A binder for this site on a MerR family transcriptional regulator from Streptosporangiales had to reconcile two kinds of chemistry. The target's helices presented methionine, leucine, isoleucine and phenylalanine side chains, which favor burial, while charged and polar groups on the same helices and an adjoining loop needed partners if they were to give up their water.

The target sequence was: MSLPMDDEHAALFTVGQVADMLEVQQAFLRRIDTQQVVSPQRSAGGQRRYSRSEIGRIQQVVTMMDQGMTLPAIRHIIELQHQLAEITRERDELAARLAAHTRGSASDERAGEGGDESSR

The starting binder, a nanobody, was: EVQLLESGGGEVQPGGSLRLSCAASGFAFEWHDVSWYRQAPGKQREWVSTITFNGITNYAESVKGRFTISRDNAKNTLYLQMSSLRAEDTAVYYCAKETGKGEFSKYPPPPTYWGQGTLVTVKP

The predicted pose of the binder on its target:
């Protein structure tokens, strides 16, 4: 099943296409893959395929390098960003579950209280 | 080839508003930072505002709170909404494509690409 063109995680772009879009050397893209800074998926034929999300990440790497950061520092920053995103998602999920539980408990208490008041 | 075409300039009274547009072509607009610059008569060109490829905006202190930069990647168009205009805002406004400066650039040193400009005149 083909993925929608709007899916930012769909791995649609070749290394050559990304290099042309971002105006960077292909060797740079291969290096950041080899150093596990941005590692795209591979097609059935073993060719690198990048998603839109990964292209955005590469552009952020370029910006950090322009600011003088080394690739090991950038890799560490990207890992911390991933961990922060995971923690934030978990926090938001737990908050939503807590809100739903509190609403359910308040609804049950209102129903029970209404019944008691009605009998009185 | 990279082309940037500004429009929307004109004359306004102090306190007035204008919306500038920049039509971009010849590059993958959605993946590049784009900026507005301006040049008043007899002065050097100065930076006004930048919007990054992922939508983060930054402004020169002199325009903060009065100007809003935005982009429409589907139309390859950059915008500048200007409000509370003052006489010192009178200038030719230029759209620019920002380029990376890293050693891994395809074009070292990468050139800055400019439009032809659109004139904004705020009457005294």
């Amino acid at each position: 099943m083909s993925l929608p063109m709007d899916d930012e995680h769909a791995a649609l772009f070749t290394v050559g296409q990304v290099a042309d879009m971002l105006e960077v050397q292909q060797a740079f893209l291969r290096r950041i893959d080899t150093q596990q800074v941005v590692s795209p998926q591979r097609s059935a034929g073993g060719q690198r395929r990048y998603s839109r999300s990964e292209i955005g990440r590469i552009q952020q790497v370029v910006t950090m390098m322009d600011q003088g950061m080394t690739l090991p520092a950038i890799r560490h920053i990207i890992e911390l960003q991933h961990q922060l995103a995971e923690i934030t998602r978990e926090r938001d999920e737990l908050a939503a579950r807590l809100a739903a539980h509190t609403r359910g408990s308040a609804s049950d208490e209102r129903a029970g209280e209404g019944g008691d008041e009605s009998s009185r | 080839e990279v082309q940037l075409l500004e429009s929307g300039g004109g004359e306004v009274q102090p306190g007035g508003s204008l919306r500038l547009s920049c039509a971009a072509s010849g590059f993958a607009f959605e993946w590049h930072d784009v900026s507005w610059y301006r040049q008043a008569p007899g002065k050097q060109r100065e930076w006004v505002s930048t919007i990054t490829f992922n939508g983060i905006t930054n402004y020169a202190e002199s325009v903060k709170g009065r100007f809003t930069i935005s982009r429409d990647n589907a139309k390859n168009t950059l915008y500048l909404q200007m409000s509370s205009l003052r006489a010192e805002d009178t200038a030719v406004y230029y759209c620019a494509k920002e380029t990376g400066k890293g050693e891994f650039s395809k074009y070292p040193p990468p050139p800055t690409y400019w439009g032809q400009g659109t004139l904004v005149t705020v009457k005294p």

All structures were computer models, and the effects on binding were predicted from them rather than measured. Residues were numbered sequentially along each chain, not by an antibody scheme.

All three of the nanobody's binding loops met the target at the outset. CDR1 lay against target residues 21 to 23 and the helix bearing Arg52, CDR2 sat further along that helix, and CDR3 followed the target's loop from Glu23 to Gln25. Each variant was made from, and compared with, the best design up to that point, called the template.

The first variant combined p.His32Arg in CDR1 with p.Phe53Thr in CDR2 and ranked far lower than the start. His32 had hydrogen-bonded to the backbone of target Met21 and rested against target Leu22 and Glu23, while Phe53 had covered target Gly56, Gln59 and Gln60. The new complex could not be modelled reliably. A poor fit of the long arginine and the loss of aromatic surface were both plausible causes.

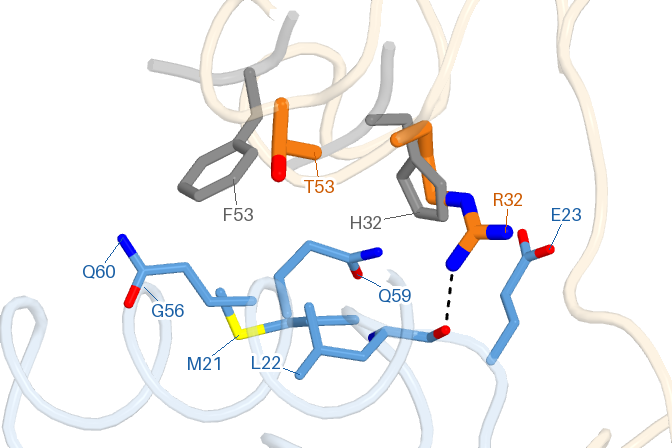
The changes p.His32Arg and p.Phe53Thr, with old side chains in gray, new ones in orange, and target Met21, Leu22, Glu23, Gly56, Gln59 and Gln60 in blue. Throughout, dashed lines are the polar contacts of just the one model drawn; the description keeps to bonds found in a majority of the models.

In CDR3, p.Gly100Lys with p.Pro109Glu was predicted to improve binding. Gly100 had only grazed target Asp66, whereas the lysine lay against target Val62, presumably using the nonpolar stretch of its side chain. Position 109 had no lasting contact before or after, and binder Phe53 lost its contact with target Gln60. The added packing might have explained the gain, although neither change was tested alone. Both entered the template.

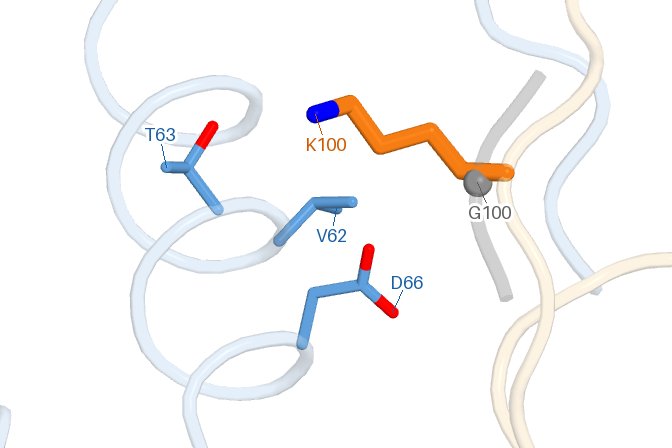
The change p.Gly100Lys beside target Val62, Thr63 and Asp66.

The CDR1 change p.Glu30Leu ranked lower than this new template. Glu30 had formed a salt bridge with target Arg52, and the uncharged leucine found no stable partner in its place. The backbone of neighboring binder Trp31 also lost a hydrogen bond to target Gln59, suggesting that the salt bridge helped to position the loop.

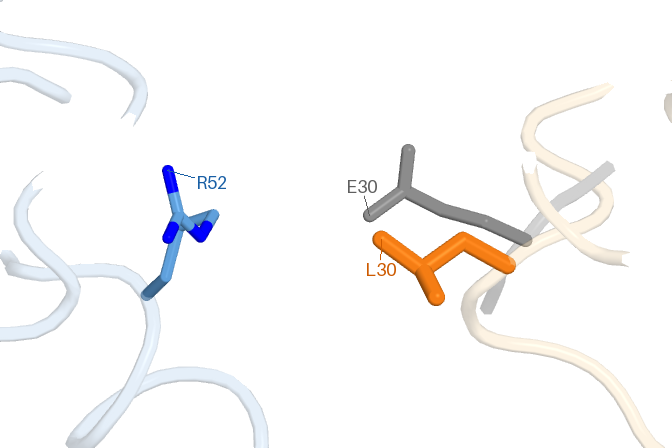
The change p.Glu30Leu beside target Arg52.

With p.Lys101Phe in CDR3 came a large predicted loss. Lys101 had made only marginal contact with target Asp66, and the variant had no dependable placement on the target. So slight a contact did not explain so large an effect.

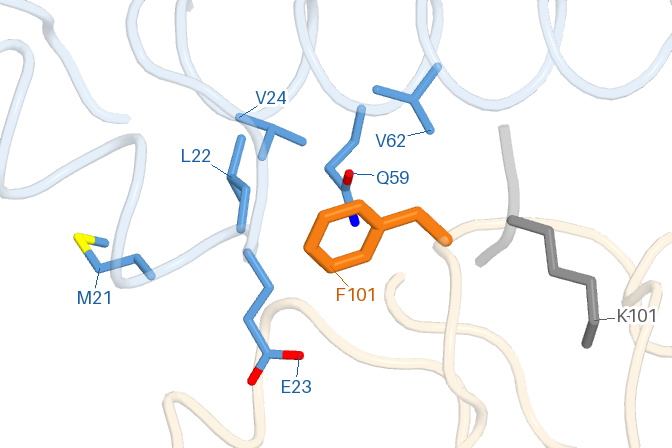
The p.Lys101Phe variant overlaid on the template's pose, with target Met21 to Val24, Gln59 and Val62.

Pairing p.Ala28Trp with p.Glu30Tyr in CDR1 left the ranking essentially unchanged, and the template was kept. Tryptophan touched target Met21 as alanine had, while tyrosine gave up the salt bridge to target Arg52 without finding another partner. Elsewhere, binder Tyr107 gained a hydrogen bond to target Glu23. That bond or the larger ring at position 28 may have offset the missing charge pair.

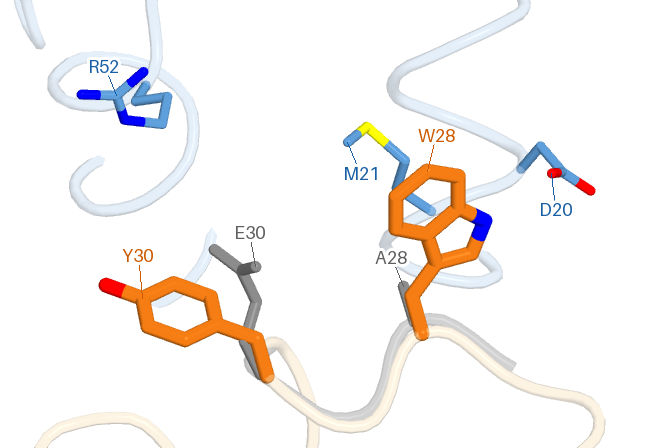
The changes p.Ala28Trp and p.Glu30Tyr with target Asp20, Met21 and Arg52.

The change p.Glu30Asp was predicted to impair binding. Aspartate kept the negative charge, yet it held neither target Arg52 nor any other target residue. Because it is one methylene shorter than glutamate, the salt bridge appeared to depend on reach as well as charge.

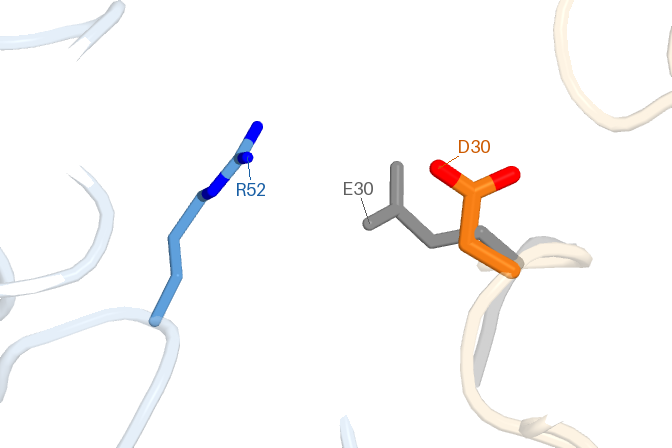
The change p.Glu30Asp beside target Arg52.

At the adjacent CDR1 position, p.Trp31Gln ranked far lower. Trp31 had nestled against target Met21, Leu22 and Ile55, with its backbone bonded to target Gln59. No trustworthy arrangement emerged with glutamine, probably because a small polar amide was a poor substitute for an indole ring on this hydrophobic patch.

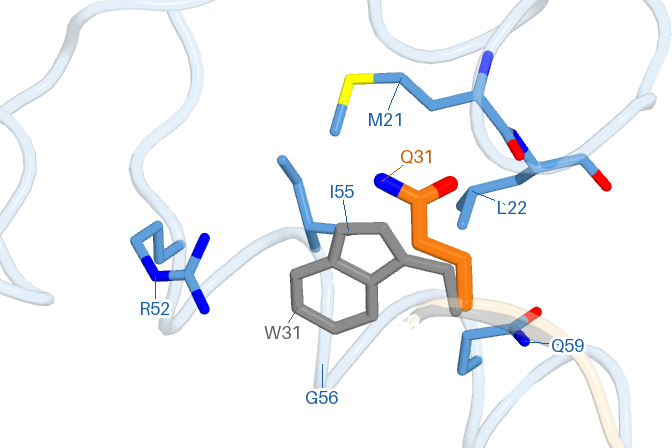
The p.Trp31Gln variant overlaid on the template's pose, with target Met21, Leu22, Arg52, Ile55, Gly56 and Gln59.

Introducing p.Ala28Leu gave a predicted loss. Leucine, like alanine, contacted only target Met21, so the extra bulk brought no new partner. The contacts did not account for the decline, and size alone was a doubtful explanation, since tryptophan had been tolerated here in a paired change.

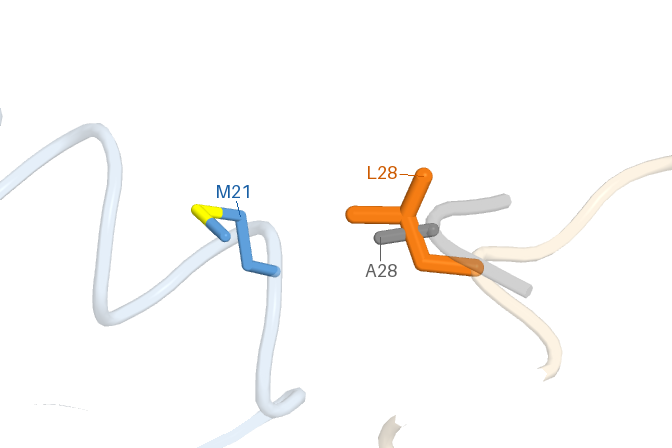
The change p.Ala28Leu beside target Met21.

The variant carrying p.Glu30Trp ranked far lower. It lacked the carboxylate that had paired with target Arg52, and its position on the target was uncertain. Leucine and aspartate had lost the same bridge at less cost, so the bulky indole may also have disturbed the surrounding CDR1 packing.

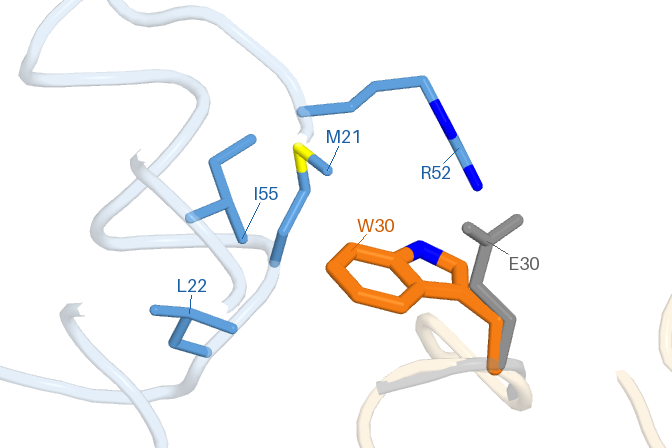
The p.Glu30Trp variant overlaid on the template's pose, with target Met21, Leu22, Arg52 and Ile55.

Together, p.His32Phe in CDR1 and p.Lys106Thr in CDR3 were predicted to impair binding severely, and they yielded no credible complex. Phenylalanine could not reproduce the histidine side chain's hydrogen bond to the backbone of target Met21. Lys106 had formed a salt bridge with target Asp20, bonded backbone to backbone with target Glu23, and lain along that residue and target Val24. Threonine lacked its charge and length. Either change could have been responsible.

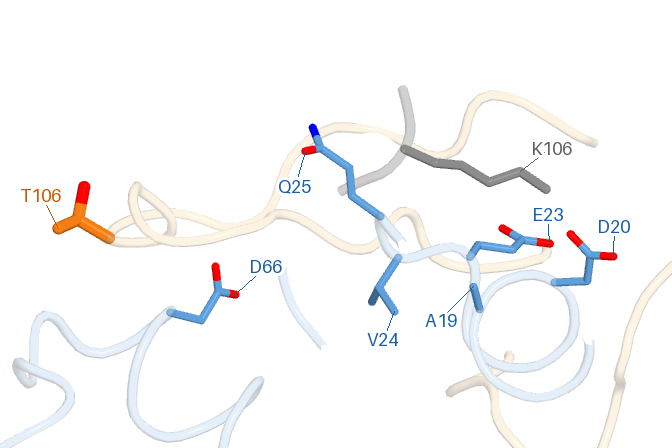
The change p.Lys106Thr, with the variant overlaid on the template's pose, near target Asp20, Glu23, Val24 and Gln25.

For p.Trp31Met, the result was a large predicted loss. The tryptophan's contacts with target Met21, Leu22, Ile55 and Gln59 gave way to a model too uncertain to interpret. Methionine is nonpolar but slender and flexible, which suggested that this patch called for a broad, rigid surface as well as hydrophobicity.

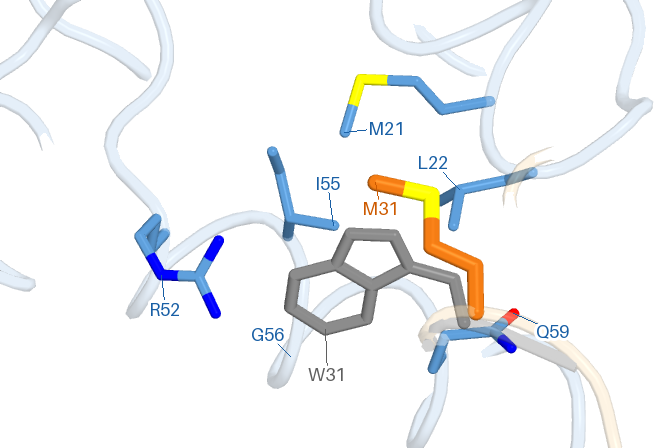
The p.Trp31Met variant overlaid on the template's pose, with target Met21, Leu22, Arg52, Ile55, Gly56 and Gln59.

Also in CDR1, p.Phe27Gly ranked lower. Phe27 had merely brushed target Glu23, and glycine made no persistent contact. With so little interface at stake, the cost may have arisen within the nanobody, where replacing a ring with glycine could have loosened the loop.

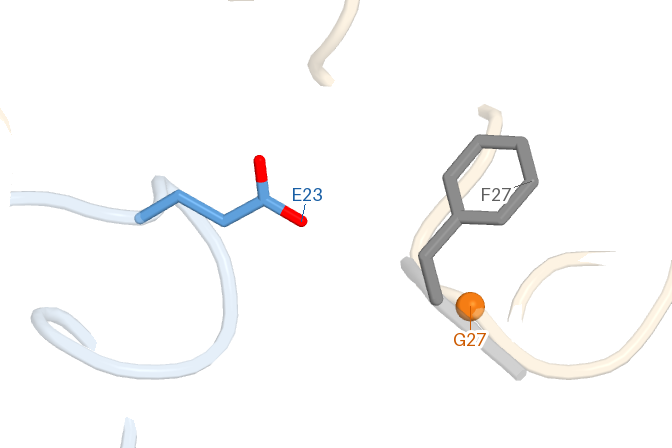
The change p.Phe27Gly beside target Glu23.

Combining p.Asn54Gln in CDR2 with p.Pro110Arg in CDR3 produced a predicted gain. Asn54 had not engaged the target consistently, but glutamine, longer by one methylene, reached target Gln60. Neither proline nor arginine at position 110 had a regular partner at this stage. The new CDR2 contact was one possible cause and an altered CDR3 shape another. Both changes were carried forward.

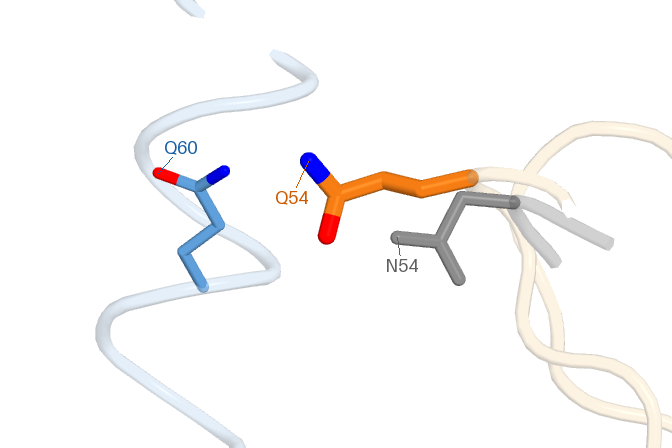
The change p.Asn54Gln beside target Gln60.

Against the updated template, p.Trp31Phe in CDR1 with p.Glu103Pro in CDR3 ranked lower. Phenylalanine retained the tryptophan's contacts with target Met21, Leu22, Arg52 and Ile55, but lost target Gly56 and the hydrogen bond to target Gln59. Proline preserved a backbone hydrogen bond to target Gln25 but not the glutamate's salt bridge with target Arg31. Binder Lys100 picked up target Val24, while binder Phe104 parted from target Asp66. The smaller ring seemed a partial substitute for tryptophan, though its effect was not isolated.

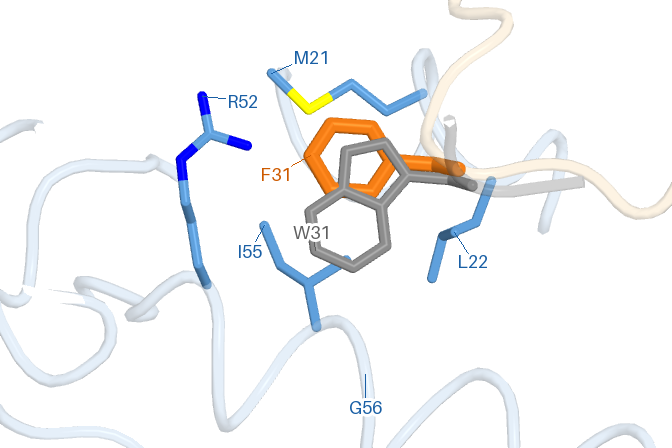
The change p.Trp31Phe with target Met21, Leu22, Arg52, Ile55 and Gly56.

The pair p.Gln54Leu and p.Glu103Pro was predicted to impair binding. Leucine scarcely reached target Gln60, against which glutamine had rested. Proline again kept the bond to target Gln25 and forfeited the salt bridge to target Arg31. Its presence in two lower-ranking variants cast suspicion on it, but each time the accompanying change had also reduced contact.

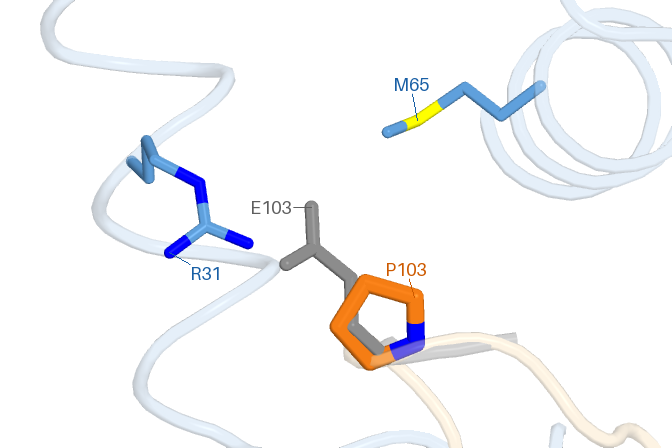
The change p.Glu103Pro with target Arg31 and Met65.

On its own, p.Glu103Trp ranked about level with the template and was not adopted. The backbone bond to target Gln25 remained, and the salt bridge was exchanged for packing against target Phe28, Arg31 and Met65. Nonpolar contact apparently compensated for the charge pair, something proline had not offered.

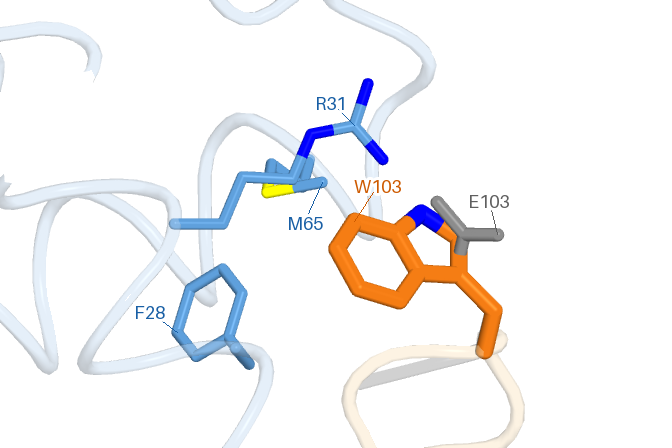
The change p.Glu103Trp with target Phe28, Arg31 and Met65.

Further along CDR3, p.Pro111His ranked higher and joined the template. Neither residue at this position maintained contact with the target. However, binder Lys100 now lay against target Asp66, binder Arg110 formed a salt bridge with the same aspartate, and binder Tyr107 hydrogen-bonded to target Glu23. Removing the proline's backbone constraint may have let the loop settle into these interactions.

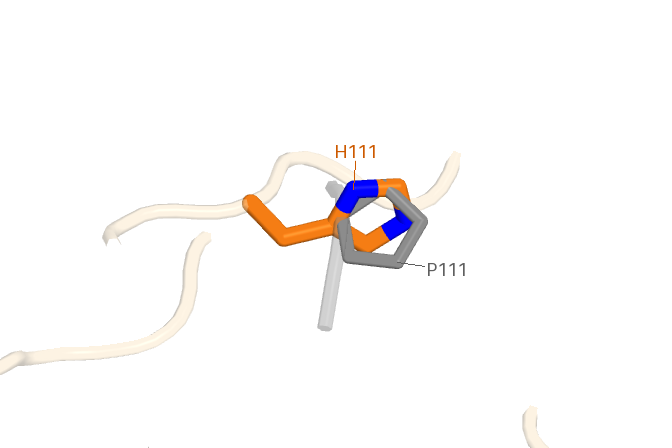
The change p.Pro111His, with no target residue near enough to be drawn.

The combination of p.Trp31Leu in CDR1 and p.Phe53Leu in CDR2 brought a large predicted loss. Leu31 still touched target Met21, Leu22 and Ile55, but no longer met target Arg52 or Gly56 or bonded to target Gln59. Leu53 kept target Gln59 and lost target Gly56. The salt bridge from binder Glu30 to target Arg52 also disappeared. Together, the leucines seemed too small to cover the helix as the rings had.

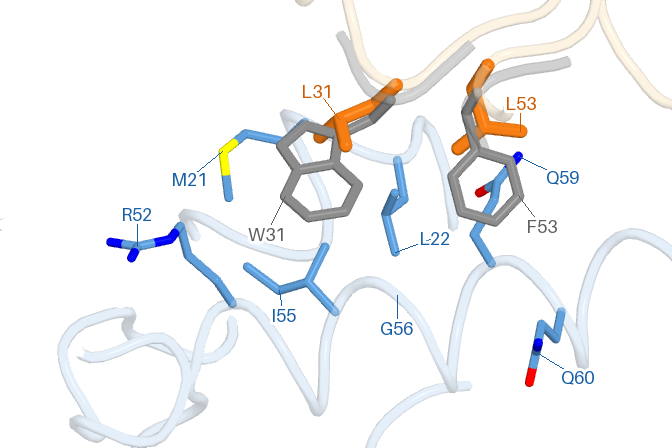
The changes p.Trp31Leu and p.Phe53Leu with target Met21, Leu22, Arg52, Ile55, Gly56, Gln59 and Gln60.

The best design overall carried p.Asn54Gln, p.Gly100Lys, p.Pro109Glu, p.Pro110Arg and p.Pro111His. It ranked far higher than the start, and its interface was modelled with confidence.

Its sequence was: EVQLLESGGGEVQPGGSLRLSCAASGFAFEWHDVSWYRQAPGKQREWVSTITFQGITNYAESVKGRFTISRDNAKNTLYLQMSSLRAEDTAVYYCAKETKKGEFSKYPERHTYWGQGTLVTVKP

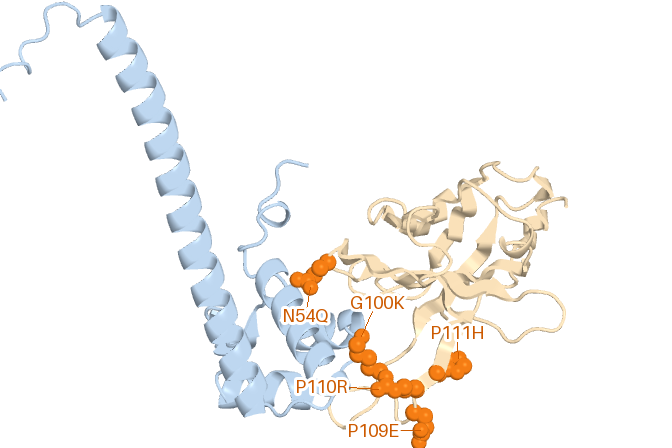
The whole final complex, with the target in pale blue, the binder in pale orange and the side chains that differ from the start as orange spheres.

The predictions favored a binder built around a broad aromatic side chain, Trp31, on the patch formed by target Met21, Leu22 and Ile55. Beside it they favored Glu30, with the charge and length to reach target Arg52. Binder His32, bonded to the target backbone, and Phe53, lying over target Gly56, also carried the interface, although both were changed only in pairs. In CDR3, binder Phe104 to Tyr107 held the target's loop largely through backbone hydrogen bonds, with the Phe104 ring against target Phe28, Val62 and Met65, and binder Lys97 paired with target Glu23.

The predicted gains came around this core, in variants that put a longer amide near target Gln60, placed long basic side chains near target Val62 and Asp66, and replaced the binder's prolines at 109 to 111. The predictions argued against shrinking binder Trp31, giving up the Glu30 salt bridge without compensation, and introducing glycine at binder position 27, leucine at 28, phenylalanine at 101 or, less certainly, proline at 103.